Designing a nanobody against bacterial GrpE

The target is the bacterial protein GrpE: MTDTLDDPQAYESAADNAPTTPDETTAETLRRERDDAVDRTLRLTAEFDNYRKRIDRERRDLADHLASELLTEFLPVLDDLERALAATPEHGDPALASHRLGLELIHRQFTEVLRRRNVVEIDTRGVDFDPNRHQAVGQDVSPDHREGEVLEEMRRGYTIGDRLLRPSIVRVATRG

The starting nanobody, numbered sequentially along its chain: EVQLVESGGGLVQAGGSLRLSCVASGISIKNNLMAWYRQPPGNERDWVATIFYDELYSADSVKGRFTVSRDNAKNTLYLQMNSLEPEDTATYYCWDDLHKIWGQGTLVTVSS

A model of the two together, with the target as the first chain:
């Protein structure tokens, strides 16, 4: 394509096109490559941001899961401590009173750790059975109670935040 | 056909022992919530003991005397009853909570 030979305006244009002047096609090509590189950079930045947000969510979810799993493994220790306290008379032998005080302090410290982690006991007193919070292991006929009312807590349940850590194990009423 | 069949009931003197069996057919009891109930003559069915996974629960009236267990290989639930008392006299039933089925019962009579 040779269009530079016909008039004085062509010379001015030709001067601009001397060896240091890329033709309009070359300049347009470079501008297009720049714009494409900018678009790729913007896409990669957005993809990285989305990846980072996903990884942050996954990290938080994993941390919450691991904490819940670990705390659940310690709950039987707390159950045993509570059984030991229930089996120890509050009155009598002074040596037993000293050991009971020690168990009570450990129990208080344990429950304070749970409370700081938003671990809360599930209430079972005077409530109806809720399959999202309770596991029934027995039913007894009780005309003095509502159908499905919790009669007895066999094992304490807990939540961590809004999630179930473990259900309360309960015995429930039935009308028969 | 799905069913639970209890056996091992009978007459025993106070202070004696019995072991009840509940054989499941057509279903697996592995890890299921399985329970024993009993119905004394003329009374309602009472909960006795439950196994769920490896967790054991029992009514206060039998705690320390009765032990529930399961053999997954034989698909069988057991109730070991020790130190039997006349008030333990009842028909004993096996319950599978997952499938909501009862066995036919086995009678245990404890004489004074």
């Amino acid at each position: 394509m040779t269009d530079t030979l016909d008039d004085p305006q062509a010379y001015e244009s030709a001067a601009d096109n001397a060896p240091t002047t890329p033709d309009e096609t070359t300049a347009e090509t470079l501008r297009r490559e720049r714009d494409d590189a900018v678009d790729r950079t913007l896409r990669l930045t957005a993809e990285f941001d989305n990846y980072r947000k996903r990884i942050d969510r996954e990290r938080r979810d994993l941390a919450d899961h691991l904490a819940s799993e670990l705390l659940t493994e310690f709950l039987p220790v707390l159950d045993d401590l509570e059984r030991a306290l229930a089996a120890t008379p509050e009155h009598g032998d002074p040596a037993l009173a000293s050991h009971r005080l020690g168990l009570e302090l450990i129990h208080r410290q344990f429950t304070e750790v749970l409370r700081r982690r938003n671990v809360v006991e599930i209430d079972t007193r005077g409530v109806d059975f809720d399959p999202n919070r309770h596991q029934a292991v027995g039913q007894d006929v009780s005309p003095d109670h509502r159908e499905g009312e919790v009669l007895e807590e066999m094992r304490r349940g807990y939540t961590i935040g809004d999630r179930l850590l473990r259900p309360s194990i309960v015995r429930v009423a039935t009308r028969g | 056909e799905v069913q639970l069949v209890e056996s091992g009931g009978g007459l025993v003197q106070a202070g004696g022992s019995l072991r009840l069996s509940c054989v499941a057919s057509g279903i697996s009891i592995k890890n299921n919530l399985m329970a024993w109930y009993r119905q004394p003559p003329g009374n309602e069915r009472d909960w006795v003991a439950t196994i769920f996974y490896d967790e054991l629960y029992s009514a206060d009236s039998v705690k320390g005397r009765f032990t529930v267990s399961r053999d997954n290989a034989k698909n069988t639930l057991y109730l070991q009853m020790n130190s039997l008392e006349p008030e333990d006299t009842a028909t004993y039933y096996c319950w599978d909570d997952l499938h909501k089925i009862w066995g036919q019962g086995t009678l245990v009579t404890v004489s004074s």

All structures and binding effects described here are predicted by computation, not measured.

1. If the nanobody swaps F52L and Y57F are made, would you expect a stronger or weaker binder? Much weaker, by prediction. In the starting CDR2, F52 rests against target Q135, while Y57 covers a hydrophobic patch formed by target V137, M154 and I169. The candidate gives up one aromatic ring and one hydroxyl, and cannot be placed reliably on GrpE. Neither swap can be blamed alone, and both are dropped.

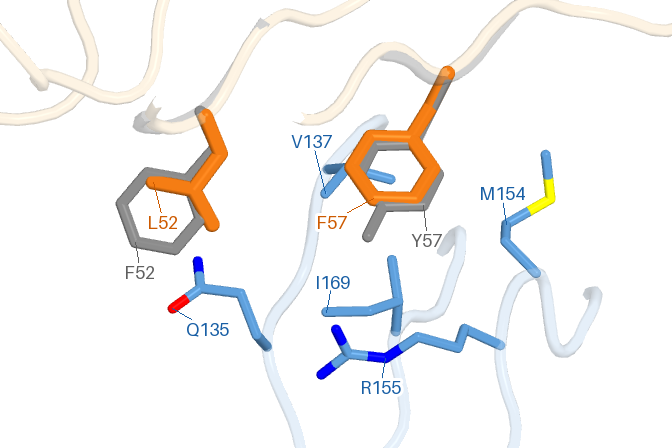
F52L and Y57F are overlaid on the earlier pose near target Q135, V137, M154 and I169, with old side chains gray, new ones orange and target residues blue. Each close-up shows one of several predicted models, with close polar atoms joined by dashes; the text goes by what most predictions agree on, which may be fewer bonds.

2. Does pairing T50S with Y57M strengthen or weaken the modelled complex? It weakens it greatly, leaving no dependable binding mode. Binder T50 hydrogen-bonds to the backbone of target V137 and also presses against that residue. Serine keeps the hydroxyl but lacks the methyl group, while methionine replaces the flat ring at 57 with a flexible chain. Either could loosen the fit around V137. The starting design stays.

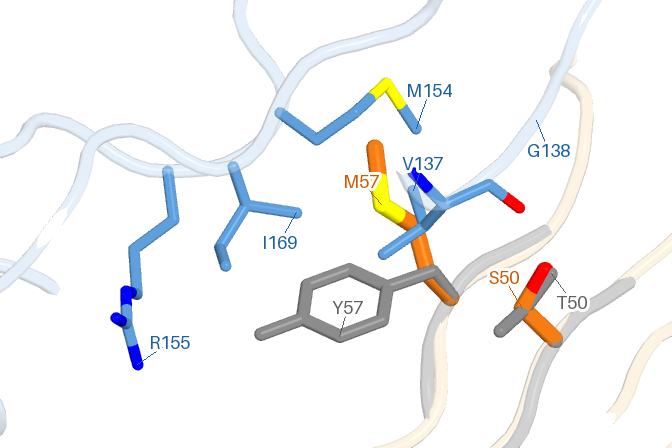
T50S and Y57M are overlaid on the earlier pose beside target V137, G138, M154 and I169.

3. If L33Q is made, does binding to the target suffer? No, it is predicted to improve. In CDR1, L33 simply leans on target V137. Glutamine keeps that contact and adds hydrogen bonds to target Q135 and the backbone of A136. Its amide can both donate and accept, which probably suits these polar groups beside the valine. This candidate becomes the best design so far.

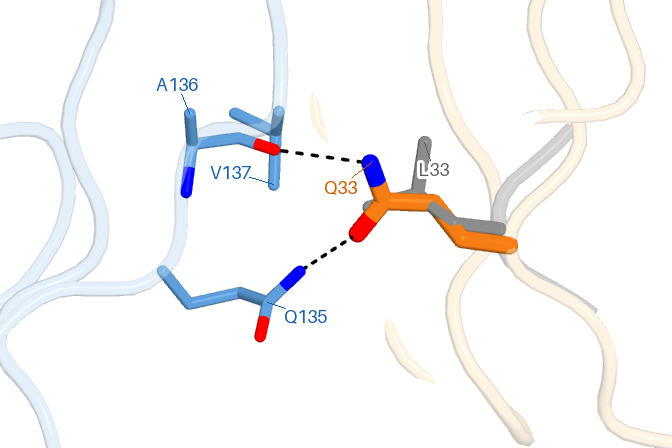
L33Q is shown with target Q135, A136 and V137.

4. Would T50F count as an affinity-maturing change? No, it sharply erodes predicted affinity. Phenylalanine cannot reproduce threonine's hydrogen bond to the backbone of target V137, and its ring needs much more room. No trustworthy complex emerges, so the missing bond and crowding are only likely explanations. T50 stays.

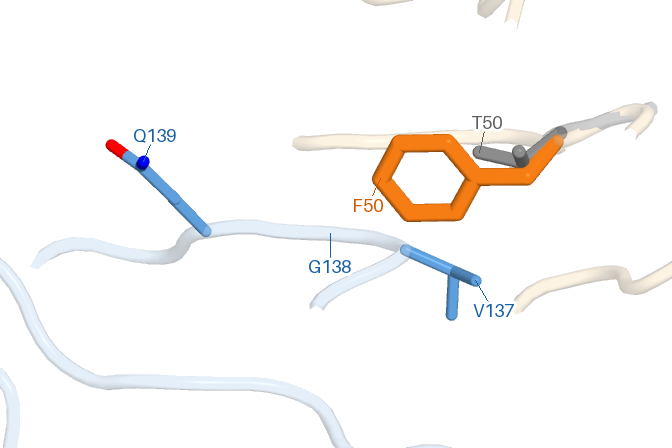
T50F is overlaid on the earlier pose near target V137, G138 and Q139.

5. Is predicted binding diminished in the T50Y candidate? Yes, severely, and its position on GrpE becomes uncertain. Tyrosine has a hydroxyl, but holds it far from where threonine meets the backbone of target V137. Together with the phenylalanine result, this suggests that binder position 50 has little space for a ring, polar or not.

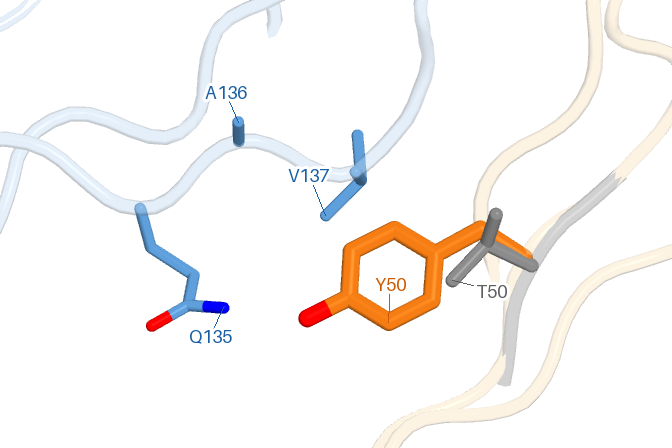
T50Y is overlaid on the earlier pose near target Q135, A136 and V137.

6. If Q33E is made, would you call the result a stronger or weaker binder? Far weaker, in the prediction, with no settled arrangement on the target. Glutamate is nearly the same shape as glutamine, but its charged side chain cannot donate a hydrogen bond. The links from Q33 to target Q135 and A136 may need that donor, and partly burying a charge could add a cost. Q33 is retained.

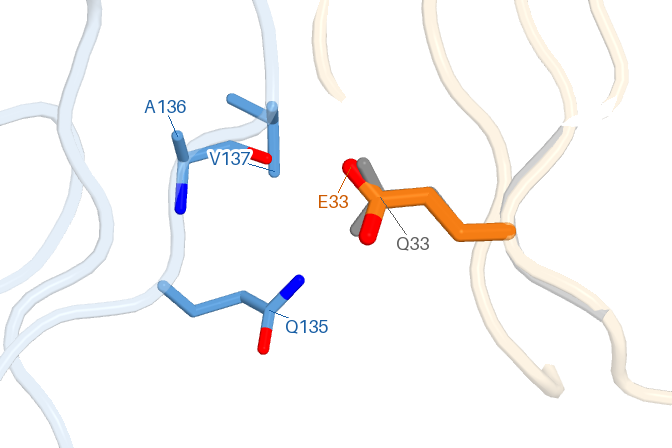
Q33E is overlaid on the earlier pose beside target Q135, A136 and V137.

7. Does combining Q33L with Y57F strengthen or weaken the predicted complex? It weakens it greatly, and both swaps are discarded. Returning to leucine removes the amide that bonds to target Q135 and A136. Yet this candidate is just the starting nanobody plus Y57F, and unlike that nanobody it has no clear placement. Losing the hydroxyl at 57 therefore seems to matter too, at least in this background.

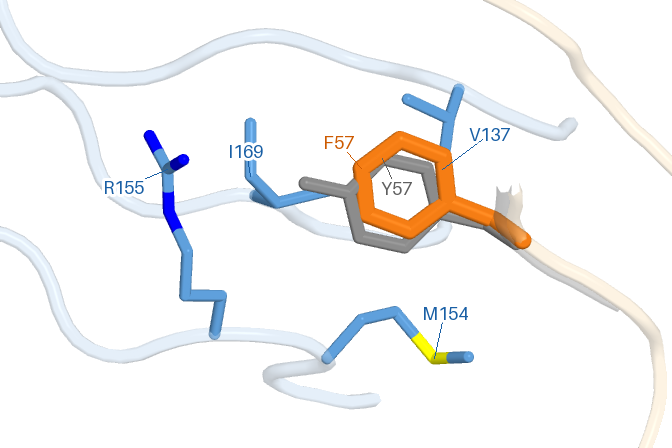
Y57F is overlaid on the earlier pose near target V137, M154, R155 and I169.

8. If L56P and S58Y are made, does binding suffer? No, computed binding improves. Binder position 56 has no lasting contact with GrpE before or after, and position 58 only grazes target M154 either way. Nearby, however, binder F52 gains a contact with target I169. Proline restricts the backbone, so the pair may reshape or steady CDR2, though their own contacts do not explain the gain. Both carry forward in the best design so far.

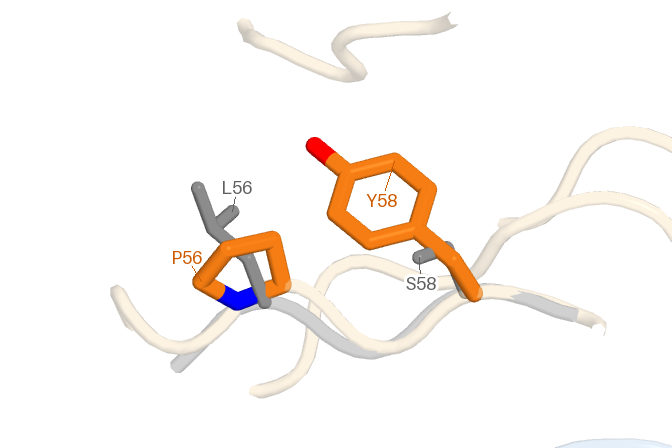
L56P and S58Y are shown, with no target residue near enough to draw.

9. Would Q33E with Y57R be considered affinity-maturing? No, predicted affinity falls steeply, and no reliable complex is found. Glutamate again replaces the amide that bonds to target Q135 and A136, while arginine puts a charge where tyrosine covers target V137, M154 and I169. Since Q33E is already damaging alone, this rejected candidate says little about arginine itself.

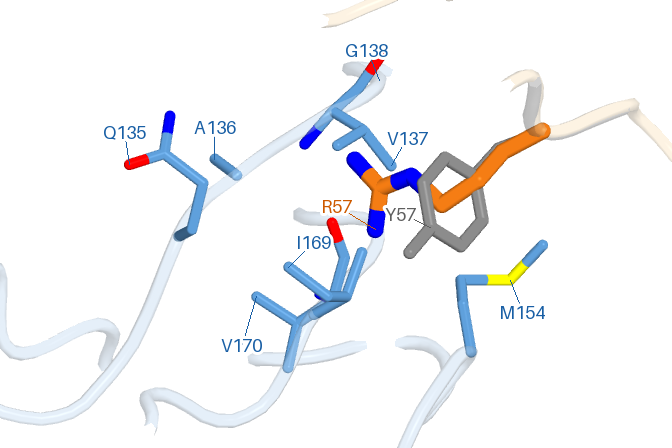
Y57R is overlaid on the earlier pose among target residues including V137, M154 and I169.

10. Is binding diminished when Y57F is the only swap? No, it is predicted to stay about the same. Phenylalanine lies against target V137, M154 and I169 just as tyrosine does, suggesting that the ring does most of the work. The contrast with candidate 7 may mean that Q33, P56 and Y58 make the interface more forgiving. With no clear gain, Y57 stays.

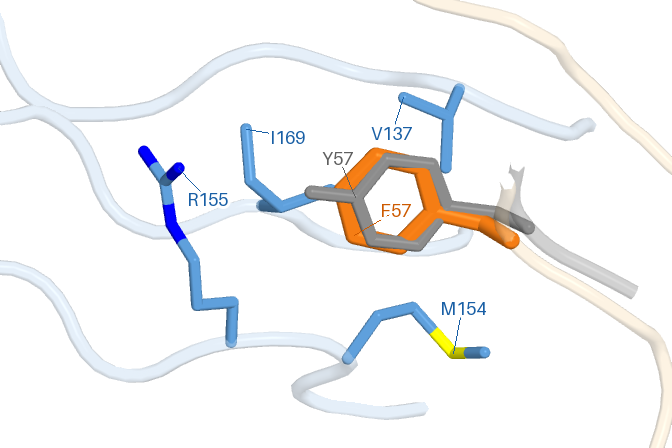
Y57F is shown with target V137, M154, R155 and I169.

11. If E55D is made, would you expect a stronger or weaker binder? Neither; the prediction is comparable to before. Binder E55, in CDR2, forms a salt bridge with target R155. Aspartate keeps the negative charge but is one carbon shorter, and makes no persistent contact. The direct bridge thus appears dispensable, although the best design so far keeps E55.

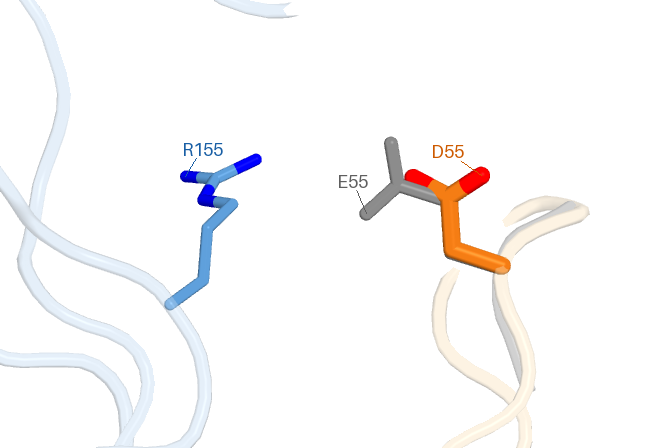
E55D is shown beside target R155.

12. Does Y57F together with L98N strengthen or weaken the modelled complex? It does neither. The ring at 57 again holds its contacts with target V137, M154 and I169, and binder position 98, in CDR3, engages GrpE steadily as neither leucine nor asparagine. Because Y57F alone is neutral here, L98N seems to matter little. Neither is adopted.

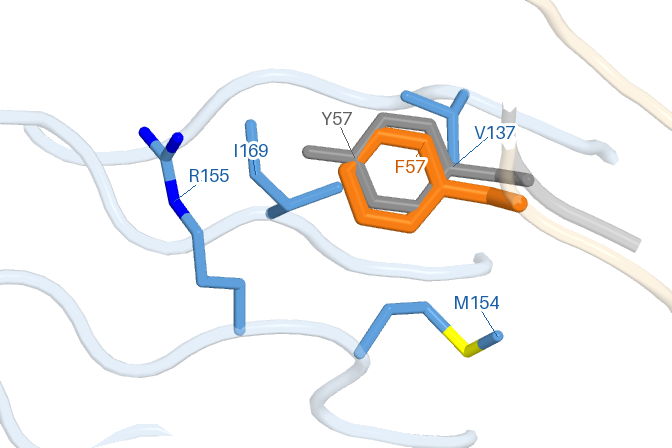
The Y57F swap of this pair is shown near target V137, M154, R155 and I169.

13. If Q33N is made, does binding to the target suffer? Yes, predicted binding suffers badly. Asparagine still hydrogen-bonds to the backbone of target A136, but loses both the bond to Q135 and the contact with V137. The amide is unchanged, so the likely problem is reach: glutamine's extra carbon lets one side chain serve three target residues. Q33 remains.

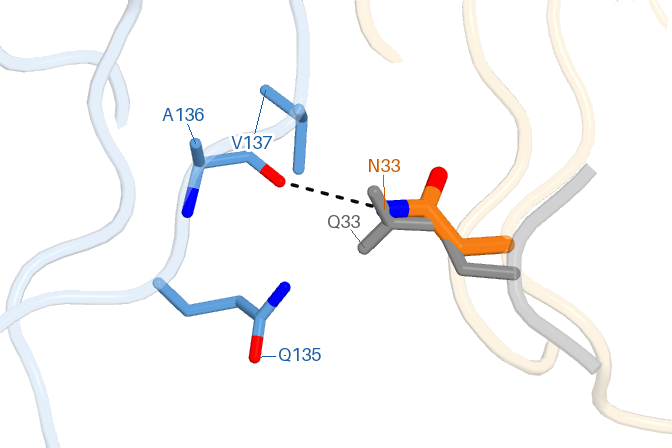
Q33N is shown with target Q135, A136 and V137.

14. Would Y57R with Y58H count as affinity-maturing? No, the pair heavily erodes computed affinity and leaves the binding mode unresolved. Binder Y58 only brushes target M154, whereas Y57 spans the patch of V137, M154 and I169. A charged arginine on that nonpolar surface is the more natural suspect, but the swaps are not tested separately. Both tyrosines stay.

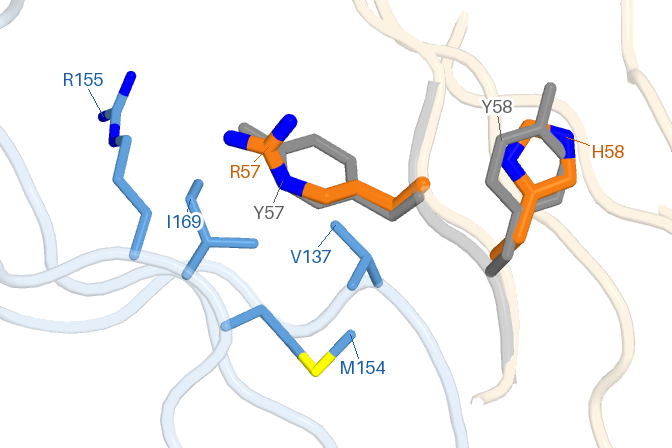
Y57R and Y58H are overlaid on the earlier pose near target V137, M154, R155 and I169.

15. Is predicted binding diminished in the E55M candidate? Yes, it is. Methionine gives up the salt bridge to target R155 and finds no stable contact in its place. Aspartate loses that bridge without penalty, so the difference may lie in charge or polarity: an acid can attract R155 from a distance and is comfortable in water. E55 is kept.

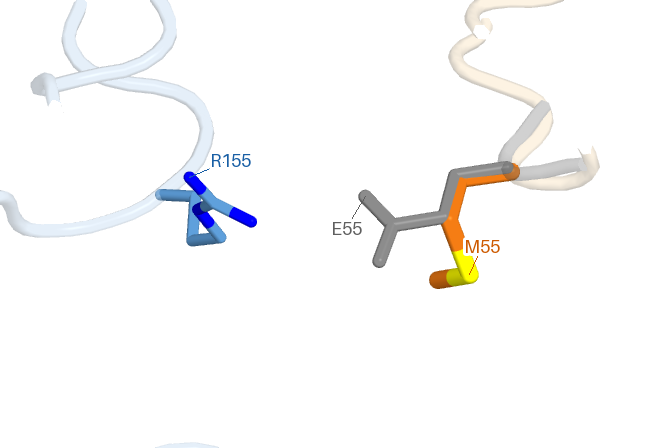
E55M is shown beside target R155.

16. If F52L and Y53D are made, would you call the result a stronger or weaker binder? Stronger, by prediction. Binder F52 touches target Q135 and I169; leucine keeps Q135 and trades I169 for V137. Position 53 has no sustained contact as either residue. The branched leucine may fit better, or aspartate may help indirectly, but the credit cannot be divided. Both swaps are kept, so the failure of candidate 1 is no verdict on F52L in every setting.

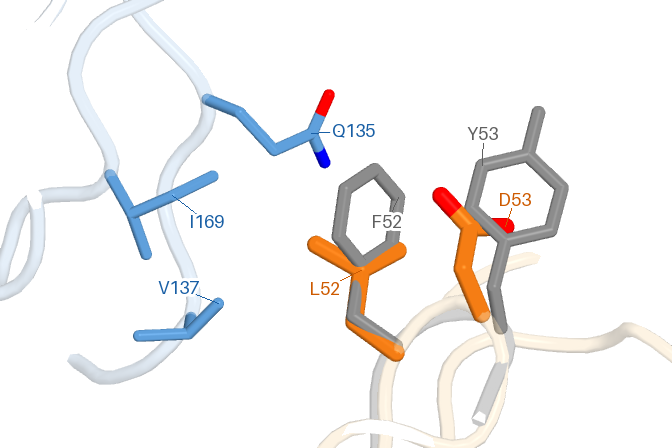
F52L and Y53D are shown with target Q135, V137 and I169.

The best design overall is candidate 16, which carries L33Q, F52L, Y53D, L56P and S58Y. Its interface is modelled with confidence, and it is predicted to bind far better than the starting nanobody.

Its sequence is: EVQLVESGGGLVQAGGSLRLSCVASGISIKNNQMAWYRQPPGNERDWVATILDDEPYYADSVKGRFTVSRDNAKNTLYLQMNSLEPEDTATYYCWDDLHKIWGQGTLVTVSS

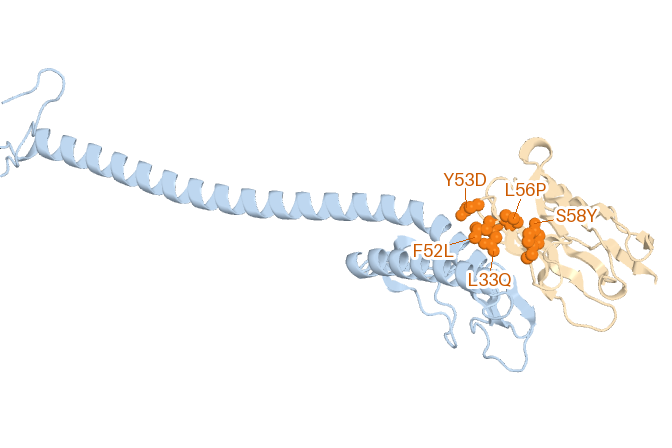
The whole final complex is shown with GrpE pale blue, the nanobody pale orange and side chains that differ from the start as orange spheres.

The predictions favor a binder that surrounds GrpE's V137 and hydrogen-bonds to the backbone on and around it. Binder position 33 does best with glutamine's long, neutral amide, position 50 with a compact threonine, and position 57 with an aromatic ring over target V137, M154 and I169. Elsewhere in CDR2, they favor L52 with D53, P56 with Y58, and either acid at 55.

The binder's framework also carries the modelled interface, though no swap tests it. W47 hydrogen-bonds with target V137 and D140 and nestles against V137, G138, M154 and R171. Binder Y37 bonds to the backbone of target Q139, and binder E44 rests on target V141.

The predictions argue against rings at binder position 50, a shorter amide or an acid at 33, and methionine at 55. Giving up the ring at 57 also looks risky, although that evidence comes only from paired swaps.